Target, an amidohydrolase from Odoribacteraceae: MSLRKIAANYIFVPGYPLVKNGYVVLENGRIADVVDTGGVIQEIQGLEFYGGMLVTDMLLTMKIKLPPEGELIPFLEEIYTRFHSVPQGIALLKGADLPRLAFRPGTCLERLL

Starting antibody Fv: VH: QVQLQESGAEVMKPGASVKISCKATGYSITTSFMEWVKQRPGHGLEWIGEIILLIDKEYYNEKFKGKATFTADTSSNTAYMQLSSLTSEDSAVYYCARSKTDNVYWGQGTTLTVSS VL: DIELTQSPATLSVTPGDSVSLSCRASQSVRSYLHWYQQKSHESPRLLIKYATTSVSGIPSRFSGSGSGTDFTLSINSVETEDFGMYFCQQLYSIPYTFGGGTKLEIK

In silico complex, binder last:
């Protein structure tokens, strides 16, 4: 049994709204929960943190081609709606324009194991 | 404005092949899902399959495997469907459609007549 | 394959009437169901996406309800431009099947 708690600047995964202050709970590499902390900093045992946006690792599995520009959330919503049956772990979206929630050239995905 | 322009009507003989084009304007075919649909009187609408350039995959209704083949040319922003070994059962109107969660836009349809 | 059964096959009404069209799936498609209108010699037009969600540019008299296996398209106060064919399509699993359609015609 593997249990991980992973935070990032943003979390946007299927079944949950966009979360700015929170973490994902992974059980055996699958998304089990998304916790919105409401901006309250608390001591959370075993919490990992990565710079970027947490998204589903389905984007890597399906080899989704990331656009060089455009809005992150509408793009991700399209993918999540269309591929609704694909099992979900997490990945890290790096190099995006997070203040504008937009893609940039060089935005990429990193698998978090 | 999103538009899909299909190639013109075709009259073909049994056993031939035909390639129907679907040229997109107002969006890039690499950013959406292109569906293909057959319509015959008395048989309603039948989903043939889709090409998803976003992931370089094609998915076919089992009924049309071996009959239909999807391709695309991203430089001309055009999707294609080839129908092989034509029979009178292939006489129909064929649509392409852009499928995204915001809307589904349809081509004007291509009438295929397979004359025996 | 998921079968979609539409009823009635034909619905004869006078403009101003309110109507409901039924689409029943052979297994749950959750909310992955679209409604289309098709007029004579035209391509289909998306009216309602994902069972209940309105589509930009579609008159508000069109609404959708239901989930799982039972779905309804409602037209409040039918207008003369609304006569034609109506189809449901499920988007839950391949092949993305269509219902047989309901013809809305003037009484």
């Amino acid at each position: 049994m593997s249990l991980r708690k992973i935070a990032a600047n943003y979390i946007f995964v299927p079944g949950y709204p966009l979360v700015k202050n929170g973490y994902v709970v992974l059980e055996n590499g699958r998304i089990a929960d998304v916790v919105d902390t409401g901006g309250v900093i608390q001591e959370i045992q075993g919490l990992e943190f990565y710079g970027g946006m947490l998204v589903t690792d389905m984007l890597l599995t399906m080899k989704i081609k990331l656009p060089p520009e455009g809005e992150l959330i509408p793009f991700l919503e399209e993918i999540y709606t269309r591929f609704h049956s694909v099992p979900q772990g997490i990945a890290l979206l790096k190099g995006a324009d997070l203040p504008r929630l937009a893609f940039r050239p060089g935005t990429c995905l990193e698998r978090l194991l | 404005q999103v538009q899909l322009q299909e190639s013109g009507a075709e009259v073909m003989k049994p056993g031939a092949s035909v390639k129907i084009s679907c040229k997109a304007t107002g969006y890039s075919i690499t950013t959406s899902f292109m569906e293909w649909v057959k319509q015959r009187p008395g048989h309603g609408l039948e989903w043939i399959g889709e090409i998803i350039l976003l992931i370089d995959k094609e998915y076919y209704n089992e009924k049309f495997k071996g009959k239909a083949t999807f391709t695309a040319d991203t430089s001309s922003n055009t999707a294609y469907m080839q129908l092989s070994s034509l029979t009178s059962e292939d006489s129909a109107v064929y649509y392409c459609a852009r499928s995204k969660t915001d809307n589904v836009y349809w081509g004007q349809g291509t009438t295929l007549t397979v004359s025996s | 394959d998921i079968e979609l059964t539409q009823s009635p096959a034909t619905l004869s009404v006078t403009p101003g009437d309110s109507v409901s069209l039924s689409c029943r799936a052979s297994q749950s498609v959750r909310s992955y169901l679209h409604w289309y209108q098709q007029k004579s010699h035209e391509s289909p037009r998306l009216l309602i996406k994902y069972a209940t969600t309105s589509v930009s540019g579609i008159p508000s008299r069109f609404s959708g309800s239901g989930s799982g296996t039972d779905f309804t398209l409602s037209i409040n106060s039918v207008e003369t431009e609304d006569f034609g064919m109506y189809f449901c399509q499920q988007l839950y699993s391949i092949p993305y099947t269509f219902g047989g359609g309901t013809k809305l015609e003037i009484k």

The site spans target residues M62 to K65, a helix bearing F75, E78, I79, T81 and R82, and the loop from F83 to S85. Antibody residues are marked VH or VL, and unmarked residues are the target's. Numbering is sequential along each chain. All structures and outcomes here are computed, not measured. Each candidate is made from and compared with the working design, the best one so far.

What happens with VH I55V and VL Y50S?

Result: The candidate scores far below the starting design. VH I55 lies against M62, I64 and F83, and VL Y50 against T81. Smaller side chains probably cover less of each patch, but the new complex cannot be modelled reliably.

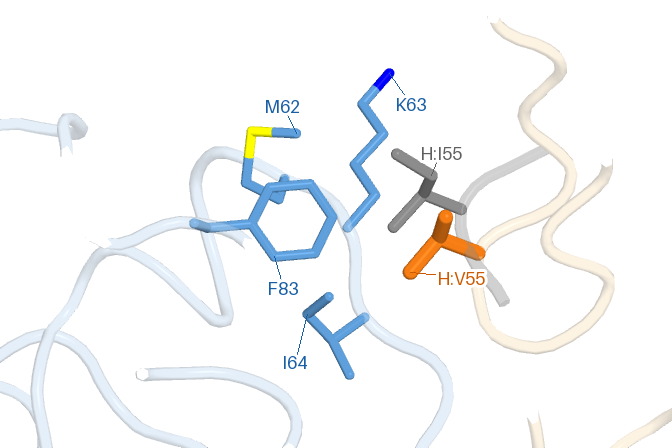
VH I55V is shown with the old side chain gray, the new one orange, and target M62, K63, I64 and F83 blue. Dashes in these pictures mark polar contacts in a single prediction; the text follows the consensus of the predictions, so the two can differ.

How do VH L54A and VL R30N fare?

Result: They are predicted to diminish binding sharply. VH L54 meets hydrophobic I64, F75 and I79, whereas VL R30 only grazes H84. Losing the leucine is the likelier cause, though no dependable structure confirms it.

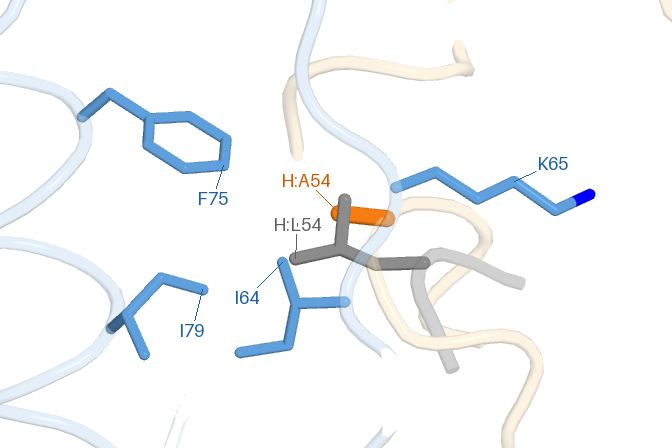
VH L54A appears with target I64, K65, F75 and I79.

What follows from VH F33Y with VL Y92W?

Result: This pair scores far below the working design. VH F33 rests on E78, R82 and F83, and VL Y92 on H84. The larger aromatics may not fit, but their placement is uncertain.

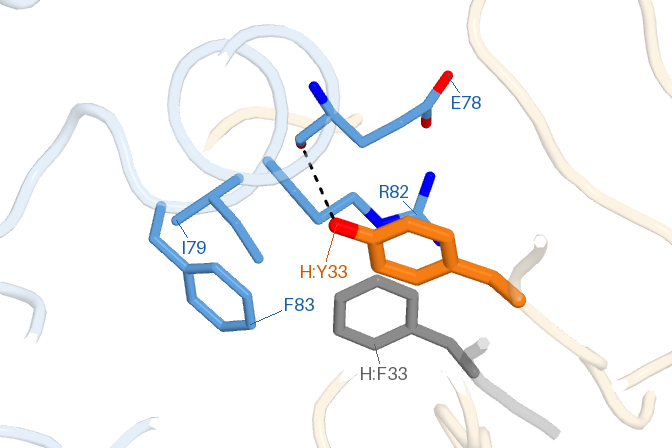
VH F33Y is drawn beside target E78, I79, R82 and F83.

What is the effect of VL S31N and VL Y96F?

Result: They are predicted to boost binding, and both enter the working design. VL position 31 makes no lasting contact before or after. VL Y96 only brushes R82, while phenylalanine settles against it, perhaps because the hydroxyl is gone. VL Y32 also gains a hydrogen bond to the T81 backbone, although VH F33 leaves E78 and F83 and VH E35 loses its salt bridge to R82.

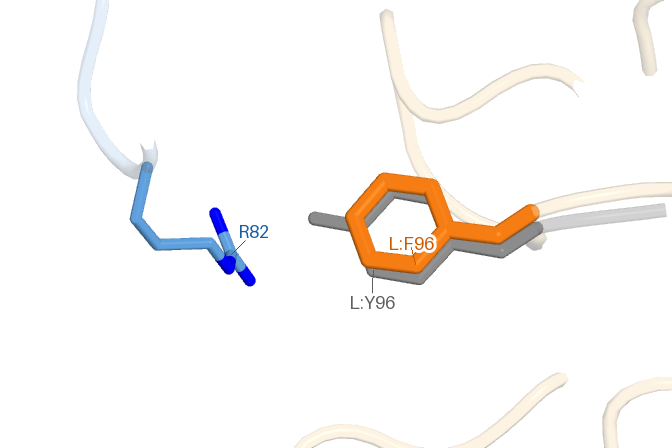
VL Y96F appears next to target R82.

Where do VH L53F and VL R30P leave the design?

Result: The candidate scores below the working design. Either residue at VH position 53 hardly reaches K65, and the proline gives up a faint touch on H84. VH T101 loses its hydrogen bonds to E78, which a new salt bridge from VH R98 may not offset.

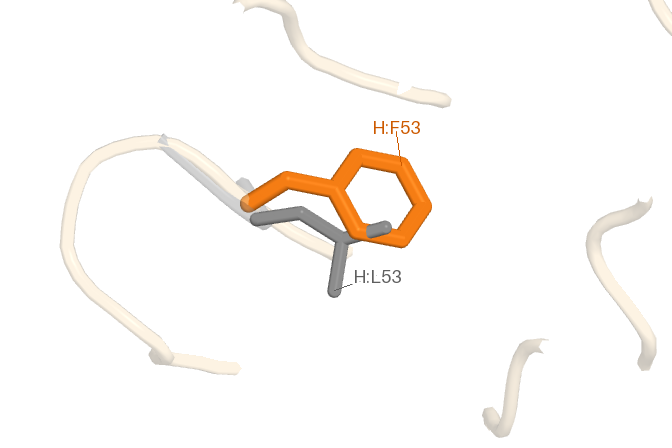
VH L53F is shown with no target residue near enough to draw.

How does the design respond to VH E50W and VH I55M?

Result: Predicted binding diminishes. The methionine keeps the isoleucine's contacts with M62, I64 and F83. The tryptophan lies against R82 and F83 but removes a salt bridge to R82, suggesting that bulk is a poor substitute for charge here.

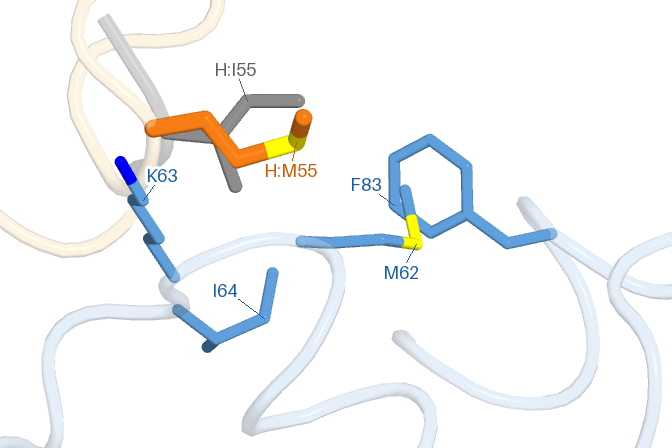
VH I55M is drawn with target M62, K63, I64 and F83.

What do VL R30K and VL Y50W do?

Result: Together they score below the working design. The tryptophan still covers T81, and the lysine drops a marginal contact with H84. The cost may lie elsewhere, as K65 loses its backbone hydrogen bond with VH L54 and its salt bridge with VH D56.

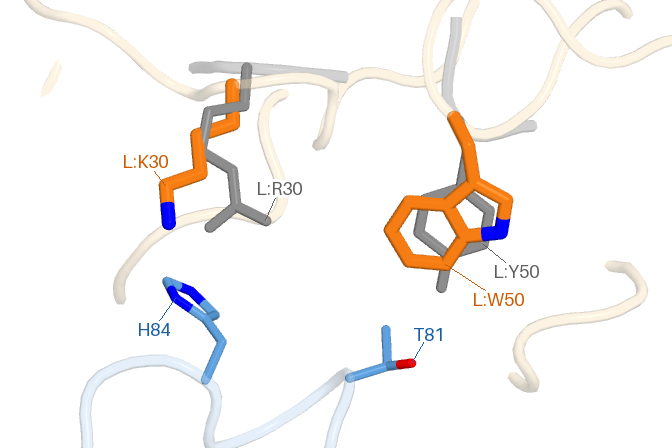
VL Y50W and VL R30K appear with target T81 and H84.

How does a candidate with VH D56Y and VH K100M compare?

Result: It scores below the working design. The methionine rests on E78 as the lysine did, and the tyrosine trades a salt bridge to K65 for a hydrogen bond and surface contact. Each replacement removes a charge opposite to its target neighbor's, so either could matter.

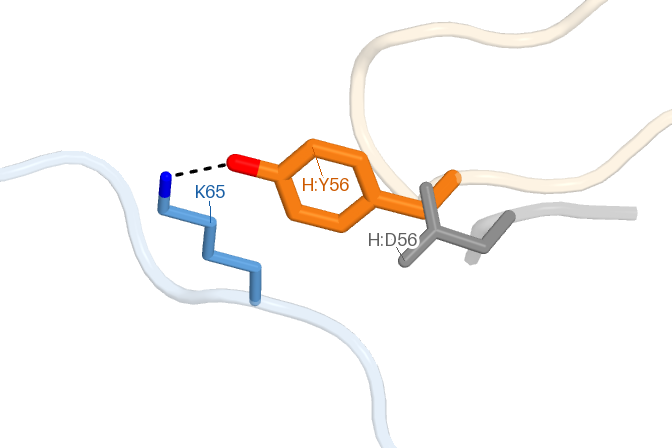
VH D56Y is shown beside target K65.

What comes of VH F33W with VH L54F?

Result: Binding is predicted to diminish greatly. The tryptophan adds E78 to the existing R82 contact, but VL F96 comes off R82. At VH position 54, phenylalanine meets I79 instead of F75 and loses the backbone bond to K65. The extra bulk may shift how the antibody sits.

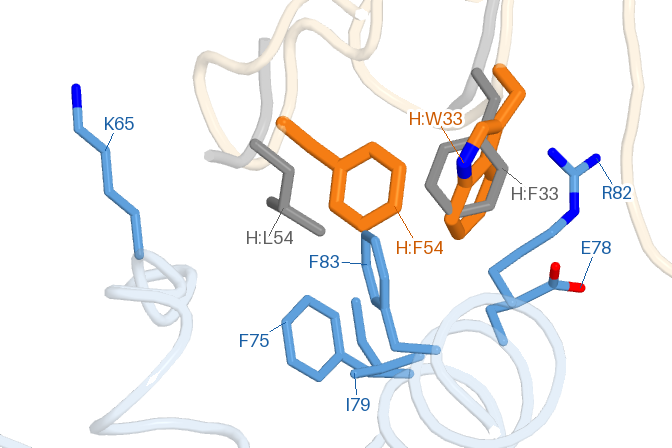
VH L54F and VH F33W appear with target K65, F75, E78, I79, R82 and F83.

How do VL Y32E and VL L91S perform?

Result: They score far below the working design. VL Y32 lies against T81 and H84 and bonds to the T81 backbone, while glutamate offers only a hydrogen bond to H84. VL position 91 stays peripheral. VL Y92 loses its bond to H84 and VL F96 its contact with R82, so the lost ring may have helped seat this side.

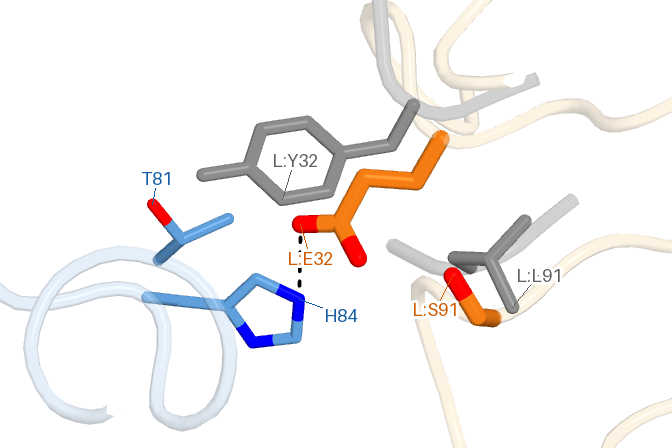
VL Y32E and VL L91S are drawn with target T81 and H84.

What about VH Y59L with VL Y32S?

Result: A large drop in binding is predicted. VH Y59 only skims R82 and F83, so removing the VL Y32 ring from T81 and H84 seems the likelier cause. The model is too uncertain to show new contacts.

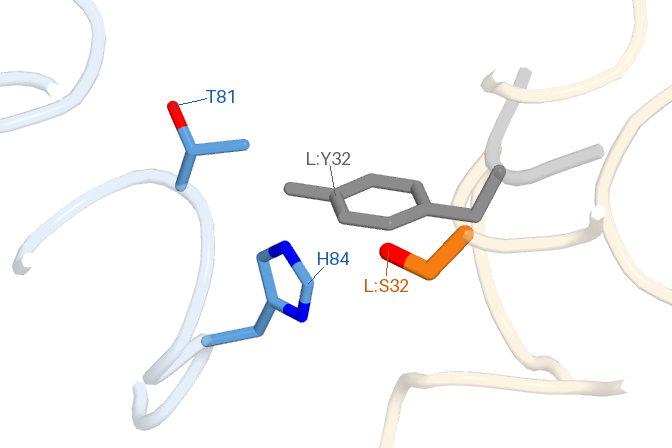
VL Y32S appears beside target T81 and H84.

What happens when VH L53F is paired with VL Y92H?

Result: The pair scores below the working design. The histidine keeps the backbone hydrogen bond to H84 but loses the tyrosine's packing, and VH position 53 remains at the edge of K65. VH T101 again loses its hydrogen bonds to E78, possibly an indirect effect of VH L53F.

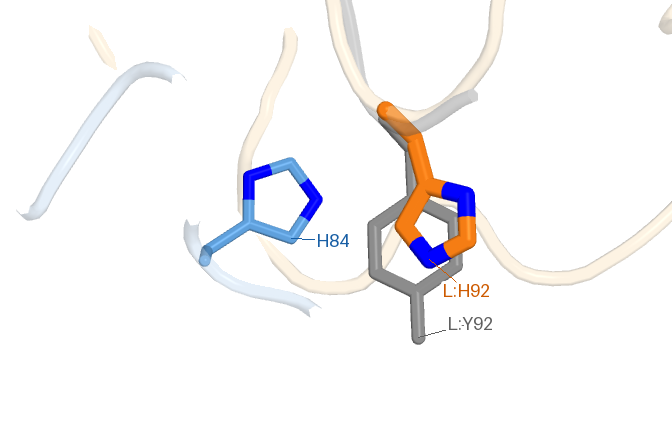
VL Y92H is shown with target H84.

How do VL S93N and VL I94H affect the design?

Result: The candidate scores above the working design and takes its place. The asparagine lightly touches H84 and S85, where serine had no stable contact, and the histidine gives up a slight touch on R82. These changes explain little. The gain may be indirect, since VH F33 returns to E78 and F83 and VH E35 regains its salt bridge to R82.

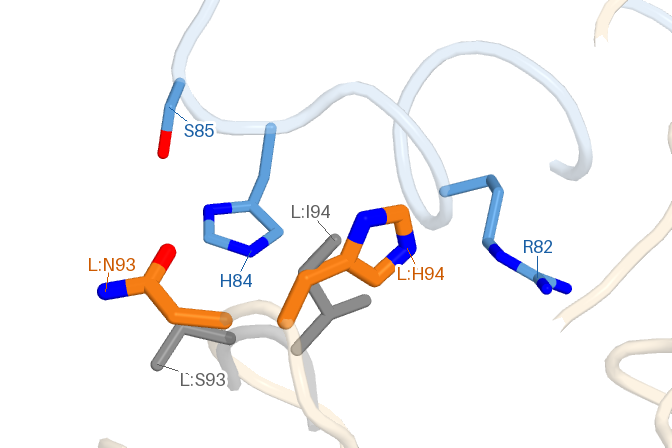
VL S93N and VL I94H appear with target R82, H84 and S85.

What is the outcome of VH F33I and VL Y32N?

Result: They are predicted to diminish binding severely. One ring is removed from E78, R82 and F83, another from T81 and H84. Either loss could be responsible, and no trustworthy arrangement emerges.

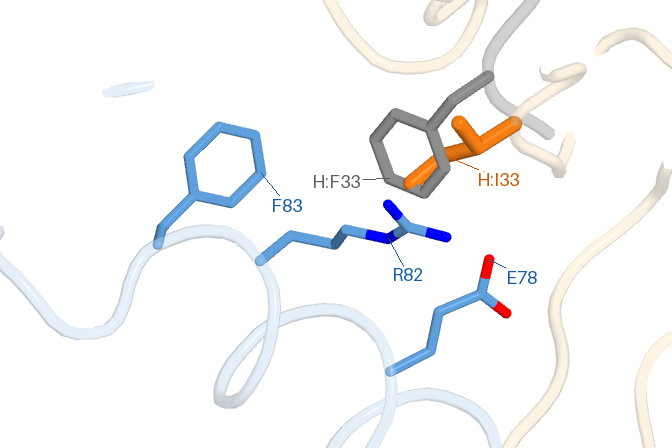
VH F33I is drawn beside target E78, R82 and F83.

Where does a candidate with VH E35L and VH I55G land?

Result: It scores far below the working design. The leucine cannot form the glutamate's salt bridge and scarcely reaches R82. The glycine abandons the packing against M62, I64 and F83, only brushing K63 and I64. Both losses plausibly contribute.

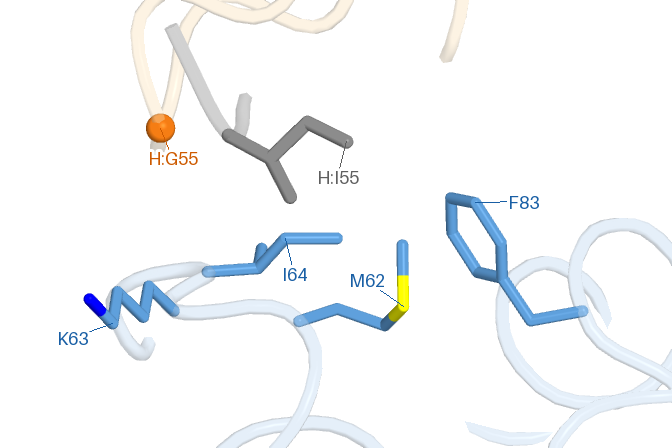
VH I55G appears with target M62, K63, I64 and F83.

What does VH F33Y do alongside VH S99T?

Result: Predicted binding falls steeply. The tyrosine keeps R82 but loses E78 and F83, while VH position 99 stays marginal to R82. Both candidates carrying VH F33Y fare badly, suggesting that the hydroxyl fits poorly, though neither isolates it.

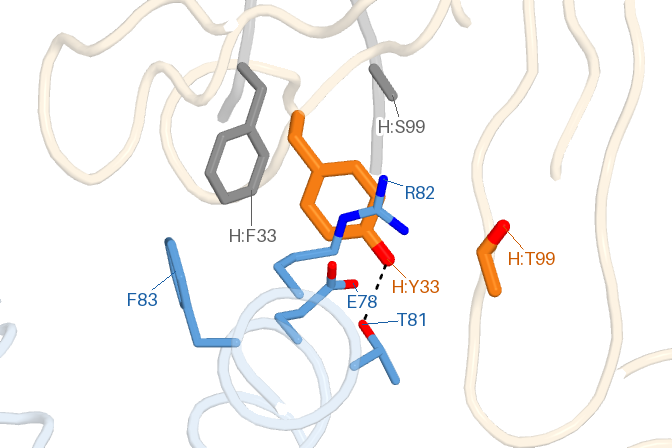
VH F33Y and VH S99T are shown with target E78, T81, R82 and F83.

The best design carries VL S31N, VL S93N, VL I94H and VL Y96F, and scores far above the start with a confidently modelled interface: VH: QVQLQESGAEVMKPGASVKISCKATGYSITTSFMEWVKQRPGHGLEWIGEIILLIDKEYYNEKFKGKATFTADTSSNTAYMQLSSLTSEDSAVYYCARSKTDNVYWGQGTTLTVSS VL: DIELTQSPATLSVTPGDSVSLSCRASQSVRNYLHWYQQKSHESPRLLIKYATTSVSGIPSRFSGSGSGTDFTLSINSVETEDFGMYFCQQLYNHPFTFGGGTKLEIK

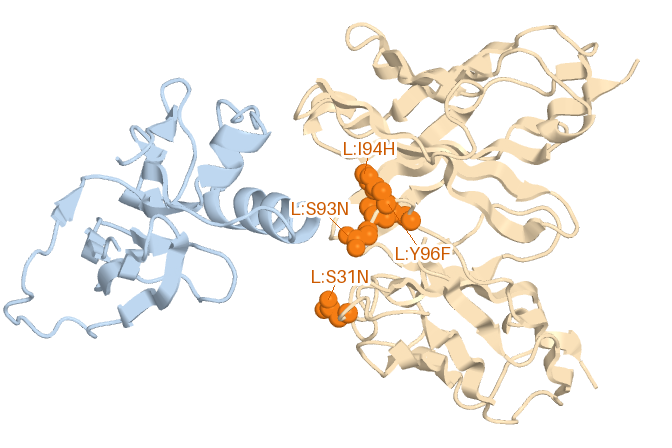
The whole final complex shows the target in pale blue, the binder in pale orange, and side chains that differ from the start as orange spheres.

Because replacements came in pairs, preferences at single positions are inferences. The predictions favor acidic side chains facing the target's basic ones: VH E35 and VH E50 at R82, and VH D56 at K65. They favor medium-sized aliphatic residues on the hydrophobic patch, with VH L54 against I64 and F75 and VH I55 against M62, I64 and F83. Backbone bonds to K65, and VH K100 and VH T101 at E78, are also worth keeping.

Along the helix and following loop, the predictions favor phenylalanine at VH 33 and VL 96, near R82, and tyrosine at VL 32, VL 50 and VL 92, around T81 and H84. They disfavor removing the paired charges, shrinking the aliphatic residues, and enlarging or removing these rings. The modelled gains come from VL positions that initially have little or no target contact, with the main contact residues left unchanged.